User: This site asks a binder to do two things at once: cover exposed aromatic and greasy surface, and satisfy the acidic side chains and backbone polar groups around it. The target is a bacterial HEAT repeat domain-containing protein, possibly one domain of it, and the binder is a 73-residue minibinder.
Target sequence: MQIFQSEAELLQALDKHDALVRRCVDGTIGFWEFCEEYADFYAFHALDGHESDEEERALLEKHDSRIEPHRVISYEILGKVCSDEDARRKIYREAGRFGSARAVELLSRVDFGP
Starting binder sequence: SEIRKLRYEIQQKGKKLLAGFTSERRFLVLRELNEKFNAKVEKYKGLPPAERIRRSREDRNEILPKLVEIAKQ

Folding the sequences together gives this model.
């Protein structure tokens, strides 16, 4: 799978998804609406490079600092969030799951680096 | 790529079929189905590209009827 046709397309996608995160954190869009628009960017585009040729892998490596926050969002937030109803249940909390309020808090703490 | 197109199809058809759900419910249903699809793609690592695509198409074909059934709830 080709991820992006050019470096400009990758940077544009990064800018777009960075902005979606900021809008969710500042309350402009709700968490669940954010989830649908953001669409698990890292996983959806396979930004770990396992579906990329060598040229695309080099591009992803070049922009790793911009991509890394999205890997964290994918694995630590979107993969672990559950419904707000389930988040009130002990079994889900003990499994490390959380609802939208905690998810937004975690999202606000993601390090977008320099 | 063909596998990315399959993910896109599942998402778009899911959003349409589940339009009556809340955003919370729609996201969580689609996340579960996408996680299952992606787990299968990972199991195909090491197979020839054509075989990976063929199996992933079969997996998509299994997921779409499940979406139709879920939408009735």
């Amino acid at each position: 799978m080709q991820i992006f046709q050019s470096e400009a397309e990758l940077l544009q996608a990064l800018d777009k998804h960075d902005a979606l995160v900021r809008r969710c954190v500042d309350g402009t869009i709700g968490f669940w609406e954010f989830c649908e628009e953001y669409a698990d960017f890292y996983a959806f585009h396979a930004l770990d490079g396992h579906e990329s040729d060598e040229e695309e892998r080099a591009l992803l490596e070049k922009h790793d600092s911009r991509i890394e926050p999205h890997r964290v969002i994918s694995y630590e937030i979107l993969g672990k969030v559950c419904s707000d109803e389930d988040a009130r249940r002990k079994i889900y909390r003990e499994a490390g799951r959380f609802g939208s309020a905690r998810a937004v808090e975690l999202l606000s703490r993601v390090d977008f680096g320099p | 790529s063909e596998i990315r197109k399959l993910r896109y199809e599942i998402q778009q058809k899911g959003k349409k079929l589940l339009a009556g759900f809340t955003s919370e419910r729609r996201f969580l249903v689609l996340r579960e189905l996408n996680e299952k699809f992606n787990a299968k793609v990972e199991k195909y690592k090491g197979l020839p590209p054509a075989e990976r695509i063929r199996r992933s198409r079969e997996d998509r074909n299994e997921i779409l009827p499940k979406l139709v059934e879920i939408a009735k709830q």
How does the starting binder meet that surface?

Expert: With its first two helices. In the modelled complex, binder helix 1 runs near target Phe44, His45 and Glu51, while helix 2 covers target Trp32, Cys35 and the loop from Val81 to Asp84. All of this, poses and binding changes alike, is a model's prediction; nobody has observed it in an experiment. The starting binder is the first template, and a candidate replaces it only if it scores higher.

User: Take Glu35 to Thr first. Glu35 sits on binder helix 2 and only grazes target Gly79. What does the shorter, uncharged side chain do?

Expert: The candidate scores level with the template, which stays. Thr35 has no lasting contact with the target. Glu35 had little to lose, which probably explains the flat result.

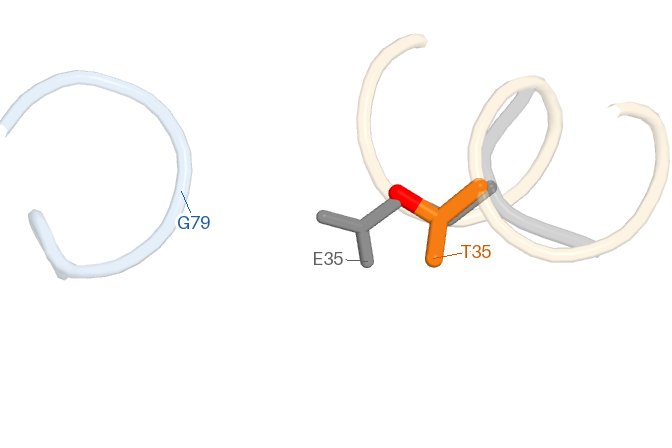
Glu35 to Thr beside target Gly79, with the old side chain in gray, the new one in orange and the target in blue. The close-ups each come from a single predicted structure, whose polar contacts are dashed; some don't hold up in repeat predictions, and the text doesn't count them.

User: Next, Arg31 to Leu, also on helix 2. The arginine side chain hydrogen-bonds to the backbone of target Leu78 and Val81, though it lies near target Arg97, a like charge. Is a greasy side chain better here?

Expert: No, this candidate is inferior by the score, and Arg31 stays. Leu31 makes only slight contact with target Leu78 and cannot form the side-chain hydrogen bonds. Losing that polar, charged group is the likely cost, although some helix 1 contacts weaken too.

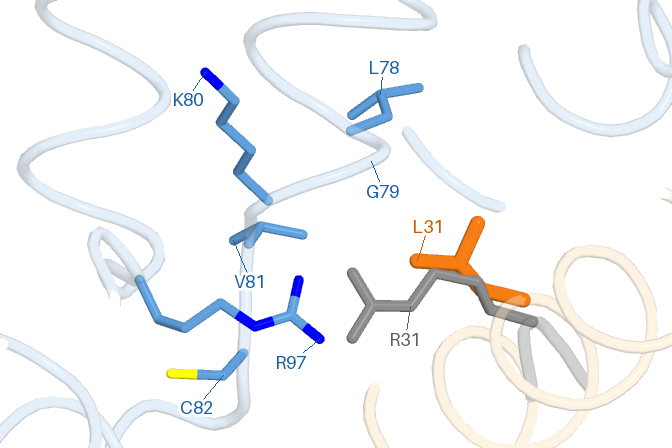
Arg31 to Leu, with target Leu78, Gly79, Lys80, Val81, Cys82 and Arg97.

User: What about Gln12 to Thr on helix 1? Gln12 has no steady contact with the target.

Expert: The score hardly moves, so the template is unchanged. Thr12 has no steady contact either. The position seems to lie outside the working interface, so a swap of one small polar group for another has little to act on.

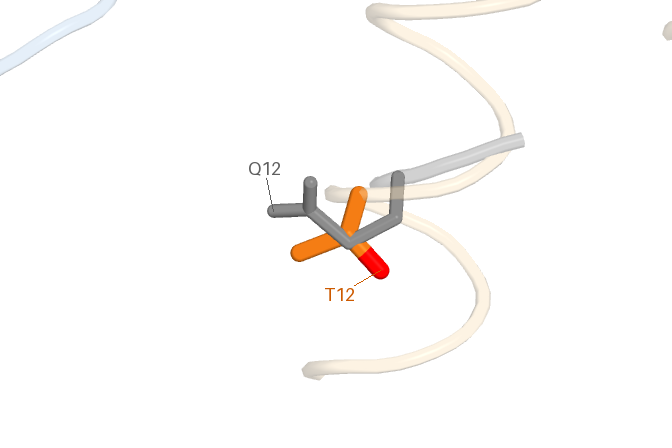
Gln12 to Thr, where no target residue is close enough to be drawn.

User: Now Leu28 to Lys, in the middle of helix 2. Leu28 lies against target Trp32, Cys82 and Ser83. Could a positive charge exploit the acids nearby?

Expert: It does find one, yet the candidate scores far below the template and is dropped. Lys28 forms a salt bridge with target Asp86 and still touches Ser83, but its contact with Trp32 and Cys82 is gone and the whole pose shifts. The new charge pair probably doesn't repay the lost greasy contact.

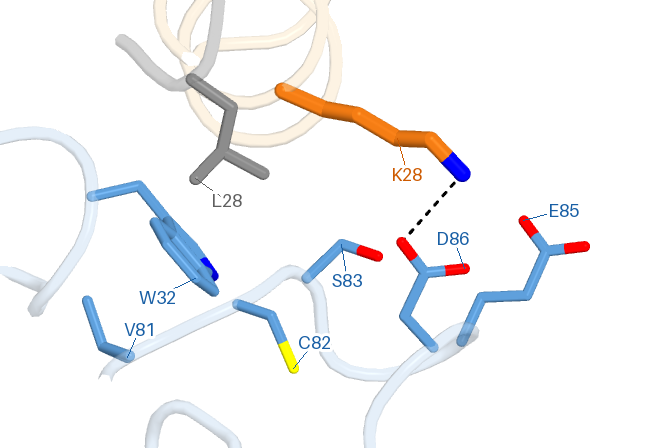
Leu28 to Lys, with target Trp32, Val81, Cys82, Ser83, Glu85 and Asp86.

User: Then Glu24 to Tyr, near the start of helix 2. Glu24 touches target Trp32 and Ser83, and its side chain hydrogen-bonds to the backbone of Asp84, despite the like charge of Asp84 itself. Would an aromatic ring suit Trp32 better?

Expert: The prediction is strongly against it: the candidate is inferior by a wide margin, and Glu24 stays. The model also gives no reliable pose, so Tyr24's contacts can't be read. Tyrosine is bulkier and lacks the carboxylate, and either difference could matter.

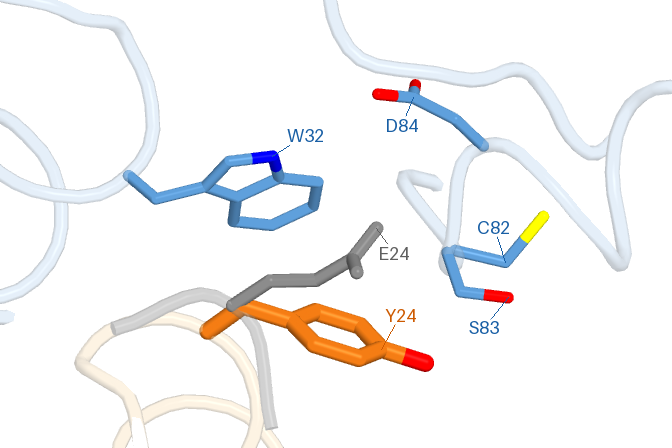
Glu24 to Tyr, with target Trp32, Cys82, Ser83 and Asp84.

User: Suppose the same position gets something small and greasy: Glu24 to Val, replacing the same contacts with Trp32, Ser83 and the Asp84 backbone.

Expert: That candidate scores below the template, though less drastically than the tyrosine one. Val24 still rests on target Trp32 and Ser83, but the hydrogen bond to the Asp84 backbone is lost. Valine has no polar group to replace it, a likely part of the penalty; a few contacts elsewhere also go.

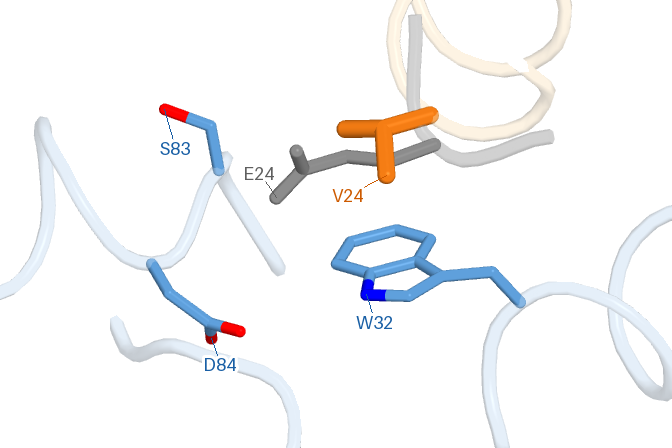
Glu24 to Val, with target Trp32, Ser83 and Asp84.

User: Phe27 to Leu keeps helix 2 greasy but removes the ring. Phe27 presses on target Trp32 and Cys35. Is greasiness enough?

Expert: Apparently not. The candidate scores far below the template, and Phe27 is retained. No dependable pose emerges, so there are no new contacts to interpret. A plausible reading is that leucine, smaller and not aromatic, fills this spot poorly.

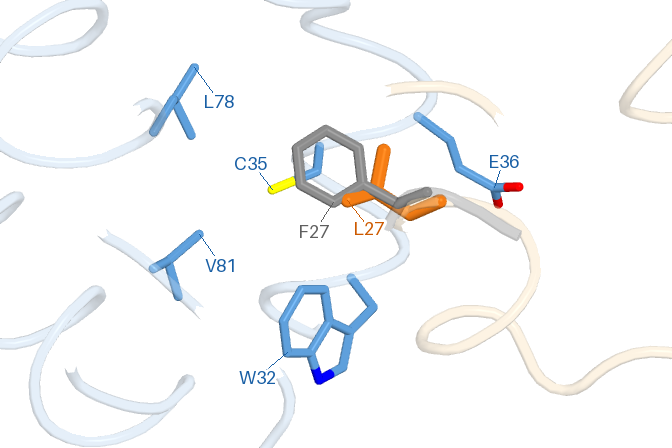
Phe27 to Leu, with target Trp32, Cys35, Glu36, Leu78 and Val81.

User: At the binder's first residue, in a loop, consider Ser1 to Arg. Ser1 touches target Met1.

Expert: By the score it is inferior, so Ser1 remains. Arg1 still touches target Met1, while the hydrogen bond from binder Arg4 to target His45 disappears. That same loss accompanies the neutral Gln12 substitution, so the contacts don't really explain this drop.

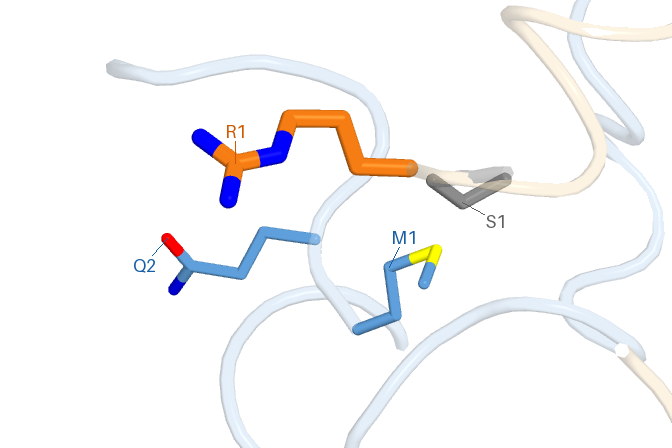
Ser1 to Arg, with target Met1 and Gln2.

User: Back to Arg31, this time to Lys. The positive charge stays, but can lysine replace the hydrogen bonds to the backbone of target Leu78 and Val81?

Expert: It doesn't in the model, yet the candidate comes out even with the template, which is kept. Lys31 is left near the like charge of target Arg97 with no listed hydrogen bond. Since leucine costs score here and lysine doesn't, a charged, polar end may matter more than those exact hydrogen bonds.

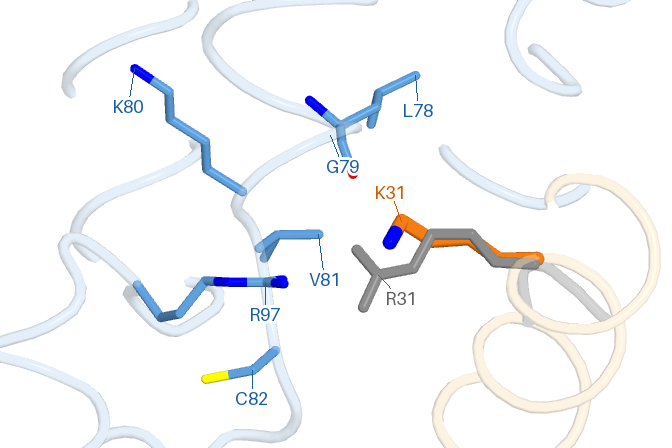
Arg31 to Lys, with target Leu78, Gly79, Lys80, Val81, Cys82 and Arg97.

User: Phe27 could also go larger. What happens with Phe27 to Trp, given that phenylalanine touches target Trp32 and Cys35?

Expert: This candidate is superior by the score and becomes the new template, so Trp27 is carried forward. Trp27 keeps both contacts, adds target Glu36, Leu78 and Val81, and its side chain hydrogen-bonds to the backbone of Cys35. A broader aromatic surface with a polar NH probably suits this mixed patch.

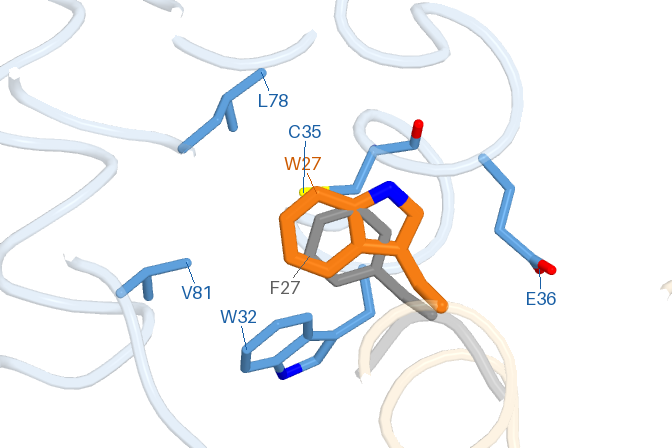
Phe27 to Trp, with target Trp32, Cys35, Glu36, Leu78 and Val81.

User: On the Trp27 template, try Glu35 to Gln. Glu35 still only brushes target Gly79.

Expert: The two are about equal by the score, and Glu35 stays. Gln35 brushes Gly79 in the same way. Removing the charge at similar size seems to change little at so light a contact.

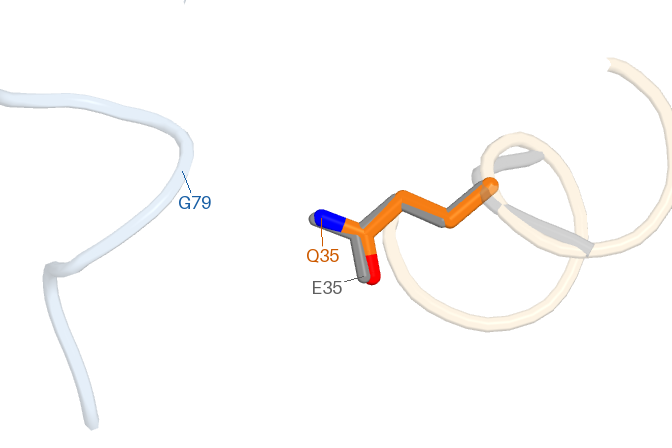
Glu35 to Gln beside target Gly79.

User: Does the new template rescue Glu24 to Tyr? Glu24 has the same contacts as before: Trp32, Ser83 and the backbone of Asp84.

Expert: No. The candidate again scores far below the template. This time the pose is readable: Tyr24 lies against target Trp32, Cys82 and Ser83 and hydrogen-bonds to the Ser83 backbone, but the bond to the Asp84 backbone is gone and binder Leu28 loses its contact with Trp32 and Ser83. The bulky ring may be displacing Leu28.

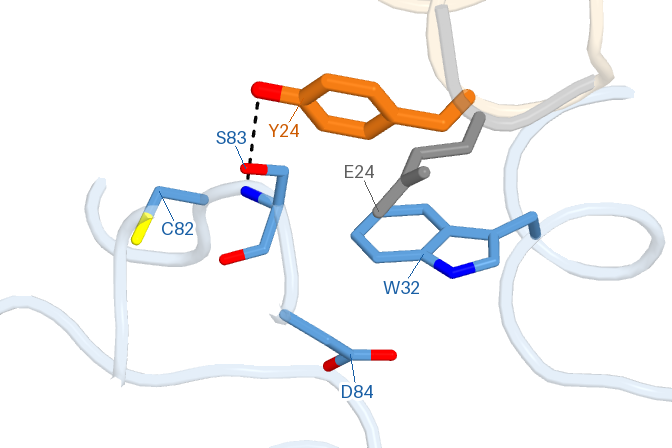
Glu24 to Tyr on the Trp27 template, with target Trp32, Cys82, Ser83 and Asp84.

User: And Glu24 to Lys, which swaps the charge while giving up those contacts of glutamate? Target Asp84 is acidic, after all.

Expert: It is still inferior by the score, so Glu24 stays. Lys24 keeps only Trp32, with no contact to Ser83 and no salt bridge to Asp84. The opposite charge looks good on paper, but the lost hydrogen bond to the Asp84 backbone probably counts against it.

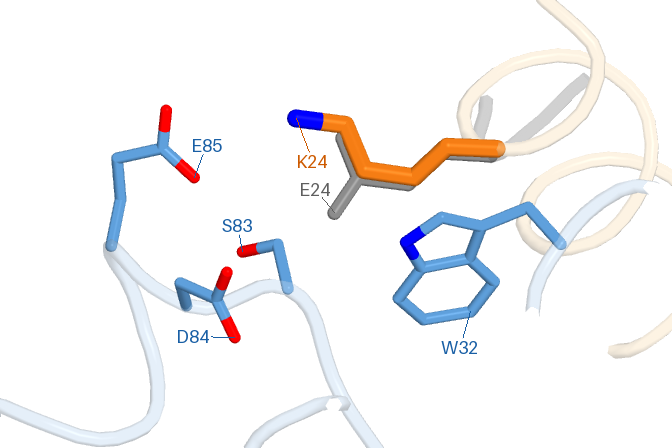
Glu24 to Lys, with target Trp32, Ser83, Asp84 and Glu85.

User: On helix 1, Tyr8 lies against target Phe44. Does Tyr8 to Phe, which only removes the hydroxyl, matter?

Expert: Hardly: the score is about the same and the template holds. Phe8 meets Phe44 just as tyrosine does. The hydroxyl has no listed bond to the target, so little seems to be lost with it.

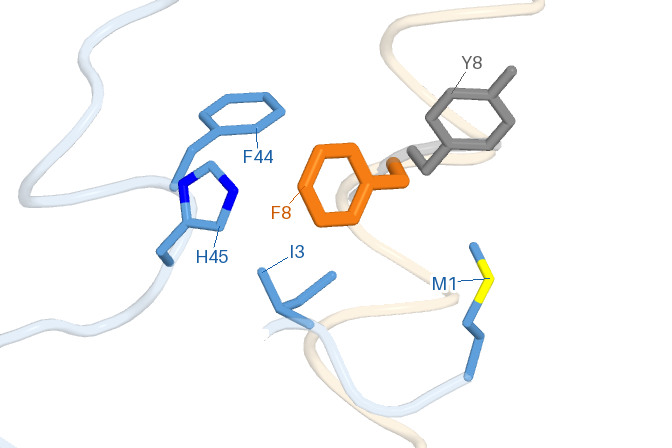
Tyr8 to Phe, with target Met1, Ile3, Phe44 and His45.

User: What of Glu42 to Asn, far along helix 2, where glutamate has no steady target contact?

Expert: It makes no real difference to the score, and Glu42 is kept. Asn42 has no steady contact either, which fits a position at the margin of the interface.

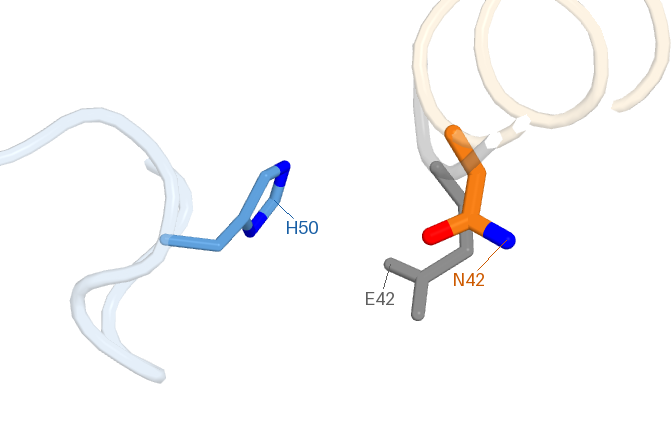
Glu42 to Asn, with target His50.

User: Asn34, also on helix 2, has no steady contact with the target. Is Asn34 to Phe a gain or a greasy liability?

Expert: A gain, in the prediction. The candidate scores above the template and replaces it, so Phe34 joins Trp27. Phe34 now rests against target Phe44, and this new aromatic contact is the likely reason.

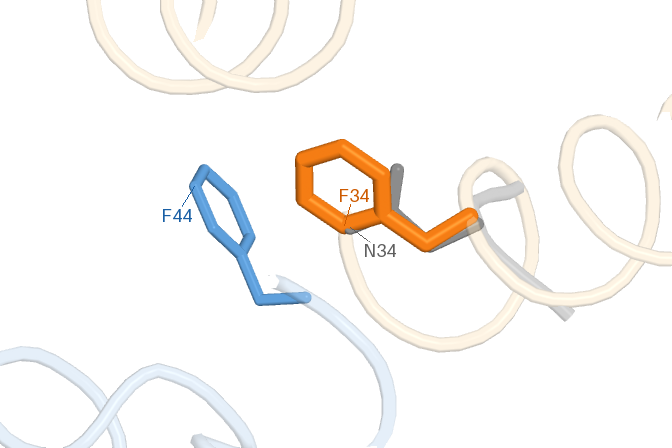
Asn34 to Phe, with target Phe44.

User: With Phe34 in place, Tyr8 makes only light contact with target Phe44. Would Tyr8 to Trp restore it?

Expert: It doesn't, and the score stays level, so Tyr8 remains. Trp8 touches Phe44 just as lightly. Extra ring area probably helps only where it reaches more of the target.

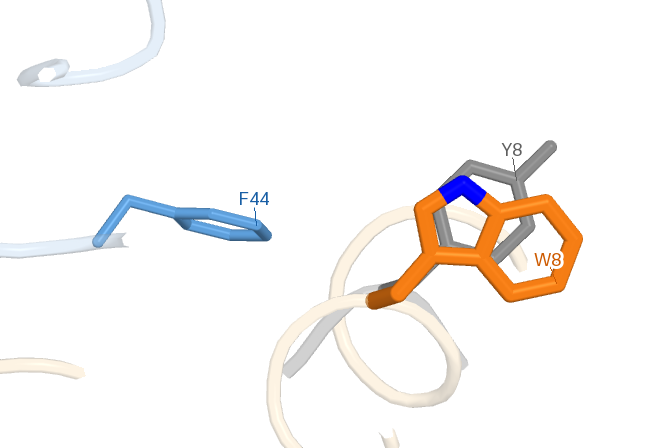
Tyr8 to Trp, with target Phe44.

User: Consider Arg7 to Pro on helix 1. Arg7 forms a salt bridge with target Glu51, its side chain hydrogen-bonds to the Phe44 backbone, and it also lies against the Phe44 ring.

Expert: The candidate scores far below the template, so Arg7 stays. Pro7 still touches Phe44, but the salt bridge and hydrogen bond are gone. Proline also tends to disrupt a helix, so the lost charge and the strained backbone can't be told apart here.

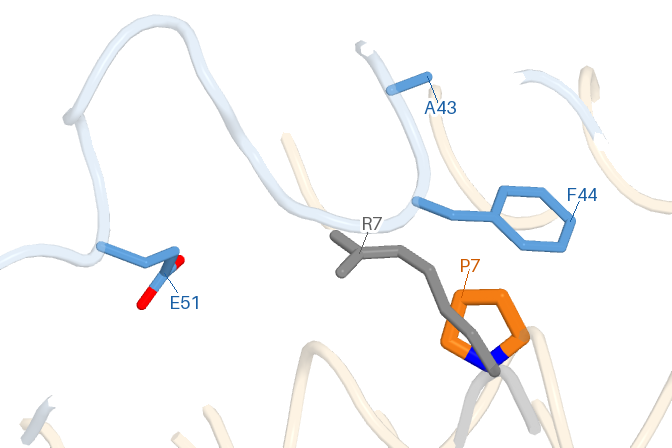
Arg7 to Pro, with target Ala43, Phe44 and Glu51.

User: Which design stands at the end?

Expert: The template carrying Phe27 to Trp and Asn34 to Phe, which scores above the starting binder, with a confidently predicted interface.
Final binder sequence: SEIRKLRYEIQQKGKKLLAGFTSERRWLVLRELFEKFNAKVEKYKGLPPAERIRRSREDRNEILPKLVEIAKQ

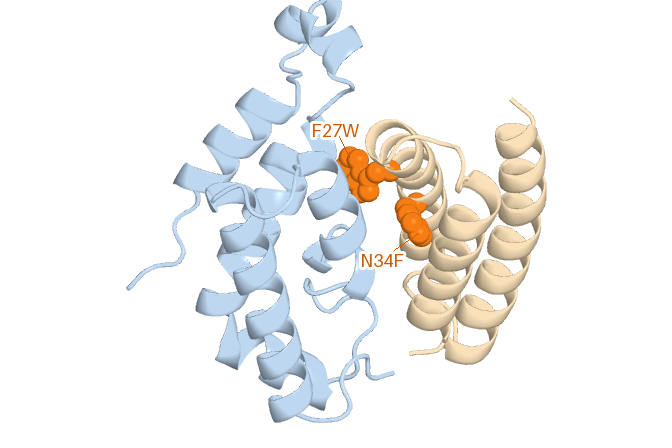
The whole final complex, with the target in pale blue, the binder in pale orange and the side chains that differ from the start as orange spheres.

User: So what does this target want from a binder?

Expert: The predictions favor a large aromatic at binder position 27, against target Trp32 and Cys35: tryptophan over phenylalanine, with leucine far behind. Beside it, position 28 needs a greasy side chain; lysine fails there even with a salt bridge. Position 24 favors glutamate, which reaches the Asp84 backbone; tyrosine, valine and lysine all score lower.

Around target Phe44, an aromatic at position 34 helps, while position 8 accepts tyrosine, phenylalanine or tryptophan alike. Arginine at position 7 pairs with target Glu51, and proline should be avoided there, though that one test doesn't separate charge from helix shape. Position 31 favors a positively charged side chain, arginine or lysine, over leucine. Arginine at position 1 is disfavored for reasons the contacts don't show.

Positions 12, 35 and 42 tolerate the few changes tried, so they offer little leverage by themselves. Position 34 also had no steady contact at first, though, so a quiet position is worth testing with a side chain large enough to reach the target.